Side-chain replacements in a minibinder against a four helix bundle protein

The site on this four helix bundle protein from Bacteroidota poses a mixed chemical problem: a binder has to cover aromatic and aliphatic side chains, spread over helices and loops, while accommodating the hydroxyls, charges and backbone groups among them. Every structure and binding outcome described here comes from computation, with no measurement behind it.

Target sequence: MTDQTRYKGFKDLQCWQEARILRQQITATAKKFPAEEKYLLQQQMIRAARSVTATIAEGYGRFTYADTRHFFIEARGSVAELLDHLTVAEDDQYLLSEQLTKLEVQCEKVFKLINGYISYLDNQRKGNMPANS

Starting 65-residue minibinder: QESESEAEERAFQMAVLFQILQHVEYQIEKLEESGDDSPEVQALLADLREQYEQVQSDLEEVQSQ

Here is the predicted structure of the unmutated complex.
Amino acid sequence: MTDQTRYKGFKDLQCWQEARILRQQITATAKKFPAEEKYLLQQQMIRAARSVTATIAEGYGRFTYADTRHFFIEARGSVAELLDHLTVAEDDQYLLSEQLTKLEVQCEKVFKLINGYISYLDNQRKGNMPANS
Amino acid sequence: QESESEAEERAFQMAVLFQILQHVEYQIEKLEESGDDSPEVQALLADLREQYEQVQSDLEEVQSQ
Repeated sequence: MTDQTRYKGFKDLQCWQEARILRQQITATAKKFPAEEKYLLQQQMIRAARSVTATIAEGYGRFTYADTRHFFIEARGSVAELLDHLTVAEDDQYLLSEQLTKLEVQCEKVFKLINGYISYLDNQRKGNMPANS
Repeated sequence: QESESEAEERAFQMAVLFQILQHVEYQIEKLEESGDDSPEVQALLADLREQYEQVQSDLEEVQSQ
């Protein structure tokens, strides 16, 4: 079932797996917003959540650190965008405090996993390349 | 003799390193399967193999703590 011939890819990354959970949670939450938000906050949040997973997958498909880093930074930015959208949902009272905290915790988890990847490789380059570190 | 906070940090560090190891392994595998012998791809493979060894070493070090 999980043999190596089936697929090895971005689905093996924990940051992608946690971003998929976040995407599912954001989508379920945003669909409950009032109808006037369908093409506003609901659409914006769902697009941002989908961008996190899609952009991680795109960076995963690259072969240089510079290319992977570019996409992972963009994915991290989409998580930050979601955090801002959550403040809009909070301001408009669309979320219970407990729901908001759960989503913020998941955003932070995804953010840390992406950022940990970037930071490790950035630090490796600084230690190994004095001219370009 | 690890505190709960230290165990969480160590587990997180392992998760980060494991992600990188999985990704580098995939990149190496795909470039090897391509059959592309160009100097550009050979330089990428050399860099990725070195990166793999470093990440693996760091992961083993964290696991042994």

The binder's first helix makes most of the contacts, with the second alongside it. Each trial makes replacements in the incumbent, the best design so far, and is compared with it.

Trial 1 combines H23->M and Q51->D, and the modelled interface deteriorates sharply. On the first helix, H23 hydrogen bonds to the target's Y117 and the backbone of Y60. Methionine adds packing against target L13 and F72 but loses both bonds, which may leave polar groups unsatisfied. On the second helix, D51 gains a salt bridge to target R125, though its own effect cannot be separated.

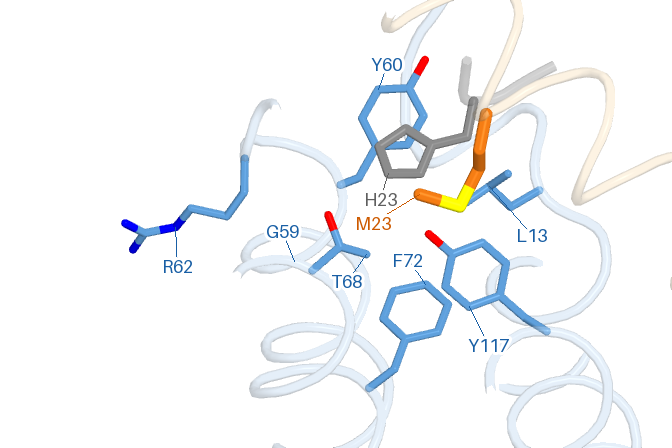
H23->M among target L13, Y60, T68, F72 and Y117, with the old side chain gray, the new one orange and target residues blue. Throughout, dashed lines are the polar contacts of just the one model drawn; a bond that most other predictions lack is treated as absent in the text.

Trial 2, L17->A with L48->I, scores far below the incumbent. On the first helix, L17 lies against target Y120, a contact that alanine does not hold here. Position 48, on the second helix, only grazes target F63 with either side chain, so reduced cover of the tyrosine is the likelier cause.

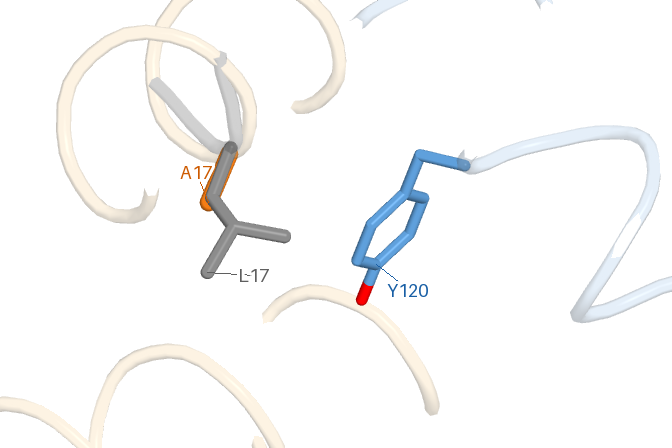
L17->A beside target Y120.

Trial 3 pairs L17->A with D58->H and is predicted to bind much more weakly. This time alanine touches target Y120, and histidine on the second helix keeps the aspartate's hydrogen bond and packing with that residue. However, binder Q19 loses its bonds to the backbone of target C15 and L113, suggesting a shift in how the helix sits.

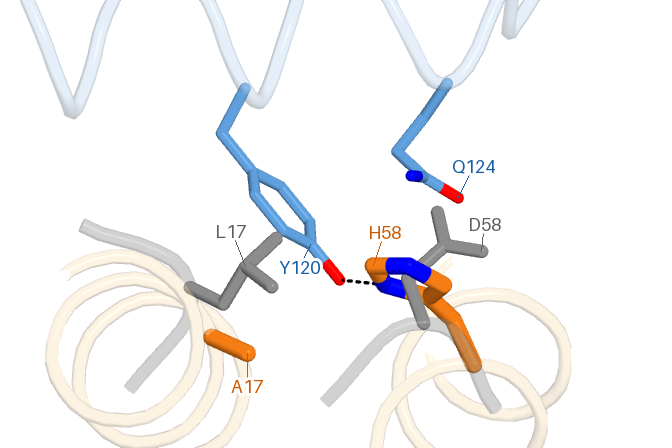
D58->H and L17->A with target Y120 and Q124.

In trial 4, I20->V scores about level with the incumbent. The isoleucine, on the first helix, contacts target Y117, Y120 and L121. Valine, one carbon smaller, keeps both tyrosines, while it and binder Q51 lose L121, which therefore seems a dispensable contact. I20 stays.

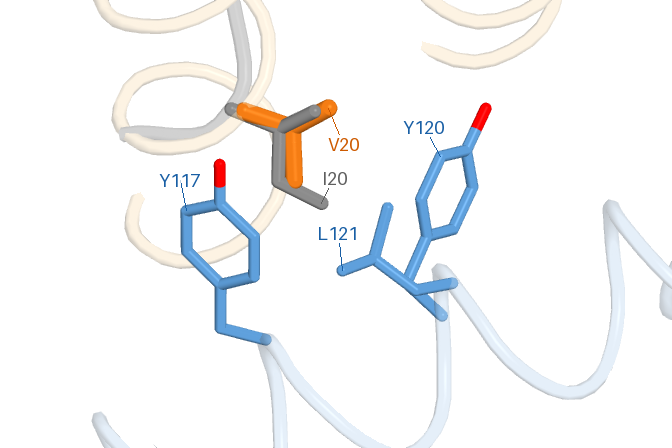
I20->V against target Y117, Y120 and L121.

With A15->T and L17->I in trial 5, the modelled interaction gets weaker. Threonine on the first helix rests against target Q14, which alanine only brushes, and isoleucine still meets target Y120. Binder Q19 gains target Y117 but loses Q14 and its bond to the L113 backbone. Both new residues are beta-branched, which may also suit the helix less well.

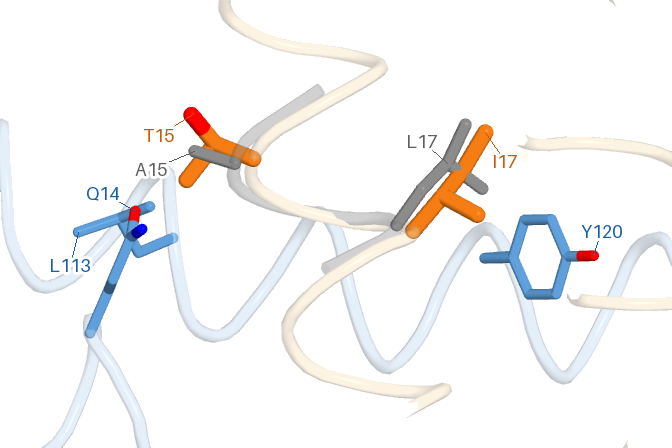
A15->T and L17->I near target Q14, L113 and Y120.

Trial 6 makes L17->Q and I20->A, and predicted binding is far weaker. Glutamine still touches target Y120, and alanine keeps target Y117 and Y120 while losing L121. Valine loses L121 without penalty, so a more plausible cost is thinner, more polar cover over the tyrosines, from either replacement or both.

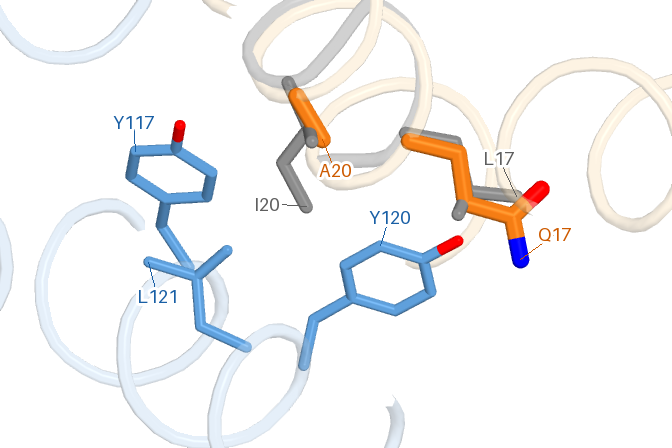
I20->A and L17->Q facing target Y117, Y120 and L121.

Trial 7, V16->L with H23->I, scores far below the incumbent. Leucine sits against target G116 as valine does. Isoleucine reaches target L13 and F72 but gives up T68 and the histidine's hydrogen bonds to Y60 and Y117. As in trial 1, nonpolar packing seems a poor exchange for those bonds, although extra bulk at position 16 may contribute.

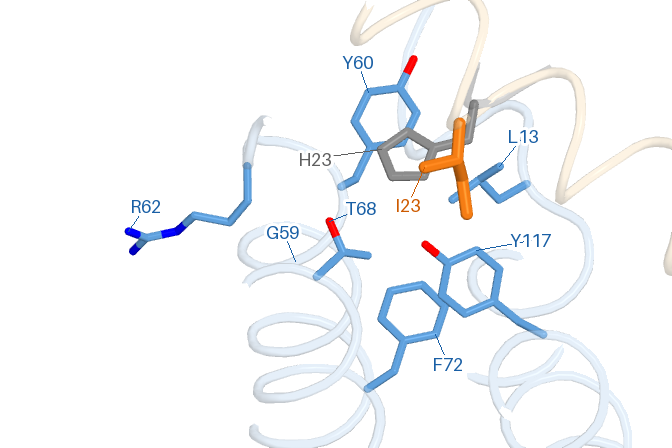
H23->I among target L13, Y60, T68, F72 and Y117.

The modelled interface deteriorates with Q27->N in trial 8. On the first helix, either amide hydrogen bonds to the backbone of target R62 and leans on F63. The only loss is binder Q51's contact with target L121, tolerated earlier, so the contacts do not explain the result.

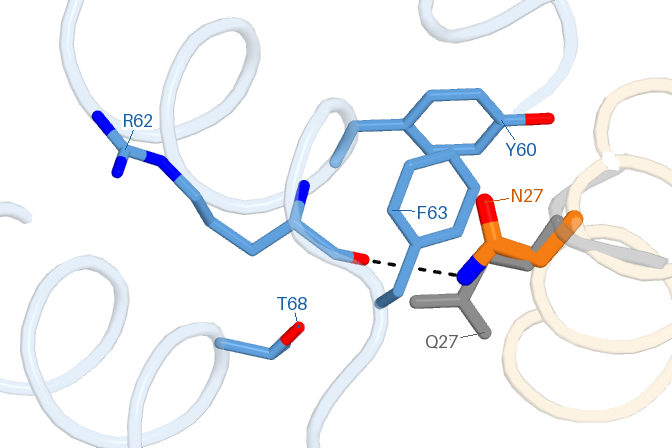
Q27->N beside target R62 and F63.

Trial 9 makes Q19->M, and the design is predicted to bind more tightly. On the first helix, glutamine lies against target L13, Q14 and C15 and hydrogen bonds to the backbone of C15 and L113. Methionine gives up the bonds, keeps the packing and extends it to L113. A flexible nonpolar chain probably suits this leucine-lined spot better than an amide, which is costly to remove from water. The M19 design becomes the incumbent.

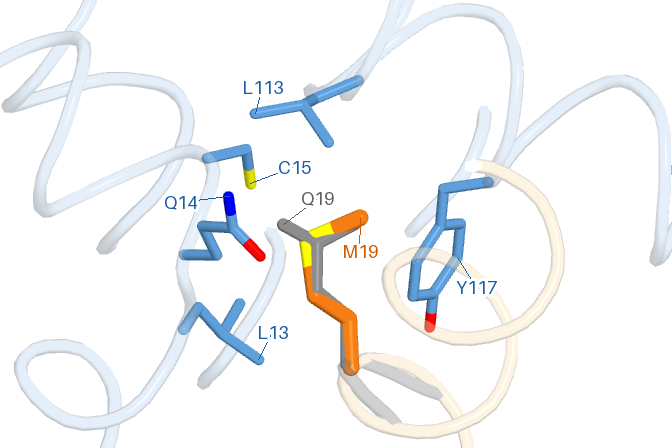
Q19->M among target L13, Q14, C15, L113 and Y117.

In trial 10, M19->H makes the modelled interaction much weaker. Of methionine's target partners, histidine retains only L13. Binder I20 also loses target L121, and binder H23 loses target T68. A rigid, polar ring apparently cannot follow the space that methionine fills.

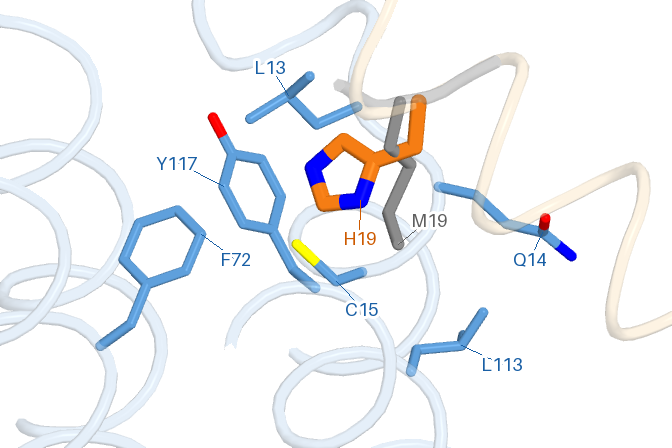
M19->H with target L13, Q14, C15, F72 and L113.

Trial 11 combines F12->G and L31->R and scores far below the incumbent. Glycine removes the ring that rests on target K112 and L113, and it generally destabilizes helices. Farther along the first helix, arginine keeps leucine's contact with target F63 and adds a bond to its backbone, but binder L44 loses that ring. Either end of the interface could account for the drop.

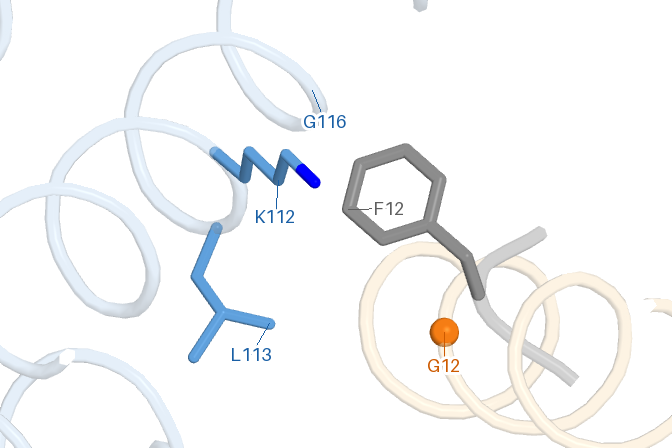
F12->G near target K112, L113 and G116.

With H23->W and Y26->L in trial 12, predicted binding is much weaker. In the incumbent, H23 bonds to target Y60 and Y117, while Y26 covers target G9 and Y60. The variant cannot be placed reliably on the target, so its contacts are unknown. Tryptophan may be too large, but that is conjecture.

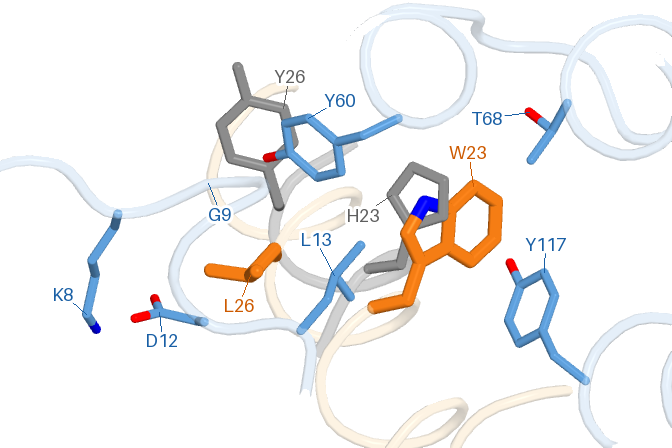
H23->W and Y26->L with target G9, Y60, T68 and Y117.

Trial 13 introduces L31->T and L44->V, and the modelled interface deteriorates. The leucines, one from each helix, both touch F63 in a target loop. Threonine hardly reaches it and valine makes no lasting target contact, suggesting that shorter side chains leave the ring exposed.

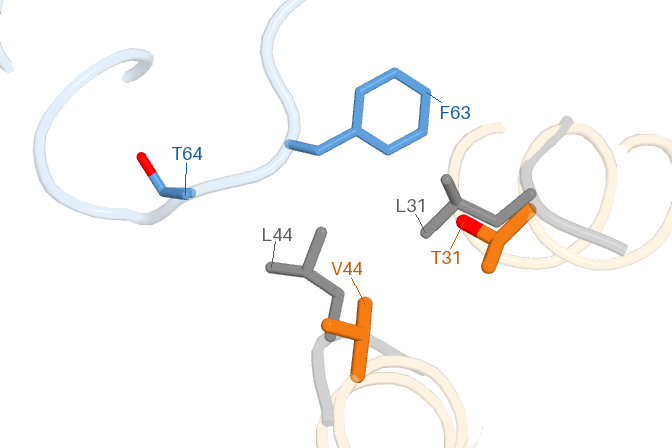
L44->V and L31->T near target F63 and T64.

Trial 14, M19->A, is predicted to bind far more weakly. Alanine touches target Y117 but loses L13, Q14, C15 and L113, and binder I20 and Q51 lose target L121. Being nonpolar is evidently insufficient here without the length to fill the space.

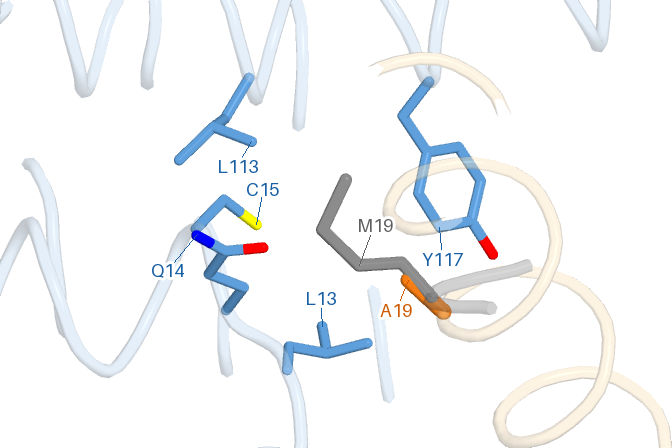
M19->A among target L13, Q14, C15, L113 and Y117.

Trial 15 repeats I20->V, now alongside M19, and the modelled interaction is essentially unchanged. Valine again holds target Y117 and Y120 and releases L121, while binder M19 picks up Y117. The incumbent keeps I20.

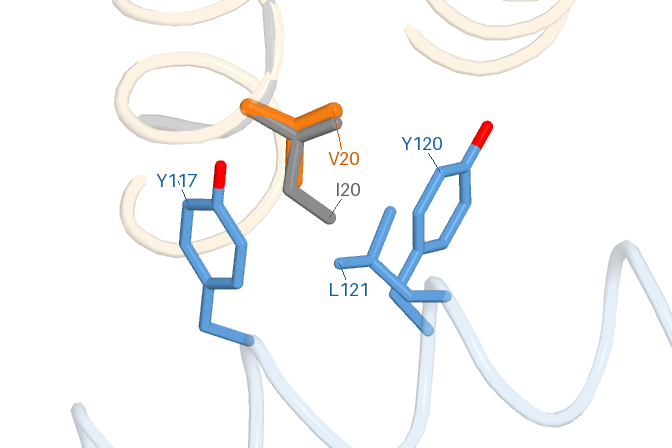
I20->V beside target Y117, Y120 and L121.

Trial 16 pairs L17->M with L44->I, and the modelled interface improves. Methionine keeps leucine's contact with target Y120, while isoleucine holds target F63 and adds T64. Elsewhere, binder V16 gains target Y120, M19 gains target Y117, and Q51 hydrogen bonds to target R125. The spread of gains suggests closer seating overall, though neither replacement can be credited alone. Both are carried forward.

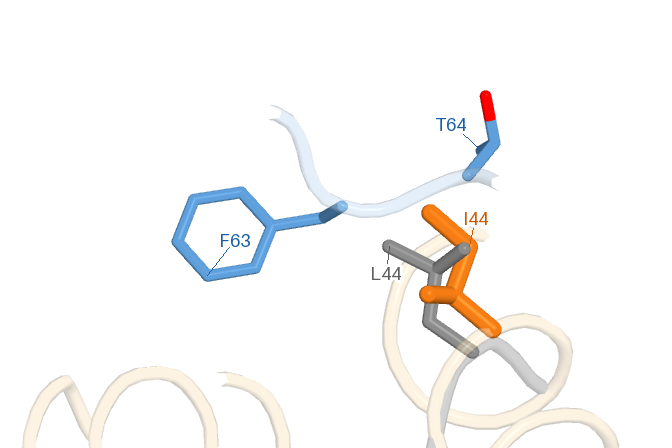
L44->I beside target F63 and T64.

The best design overall carries Q19->M, L17->M and L44->I. It scores above the starting design, and its interface is predicted with confidence.

Final sequence: QESESEAEERAFQMAVMFMILQHVEYQIEKLEESGDDSPEVQAILADLREQYEQVQSDLEEVQSQ

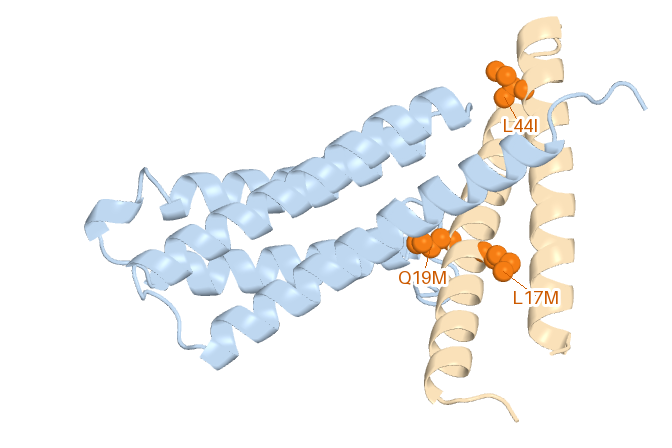
The final complex, with the target pale blue, the binder pale orange and the replaced side chains M17, M19 and I44 as orange spheres.

Against this target, the predictions most clearly favor a long, flexible, nonpolar side chain at binder position 19, between target L13, C15 and L113. They also favor nonpolar cover for the target's tyrosines: methionine or leucine at 17 over Y120, and isoleucine or valine at 20 over Y117 and Y120. Around target F63, the preferred binder residues are glutamine at 27, leucine at 31 and isoleucine or leucine at 44. Binder F12 and the hydrogen-bonding H23 appear worth keeping, although the evidence for them, as for positions 17, 31 and 44, comes only from paired replacements.

The predictions disfavor alanine or histidine at 19 and asparagine at 27. With less certainty, they also argue against shortening the side chains at 12, 17, 31 and 44, and against trading the hydrogen bonds of H23 for nonpolar bulk.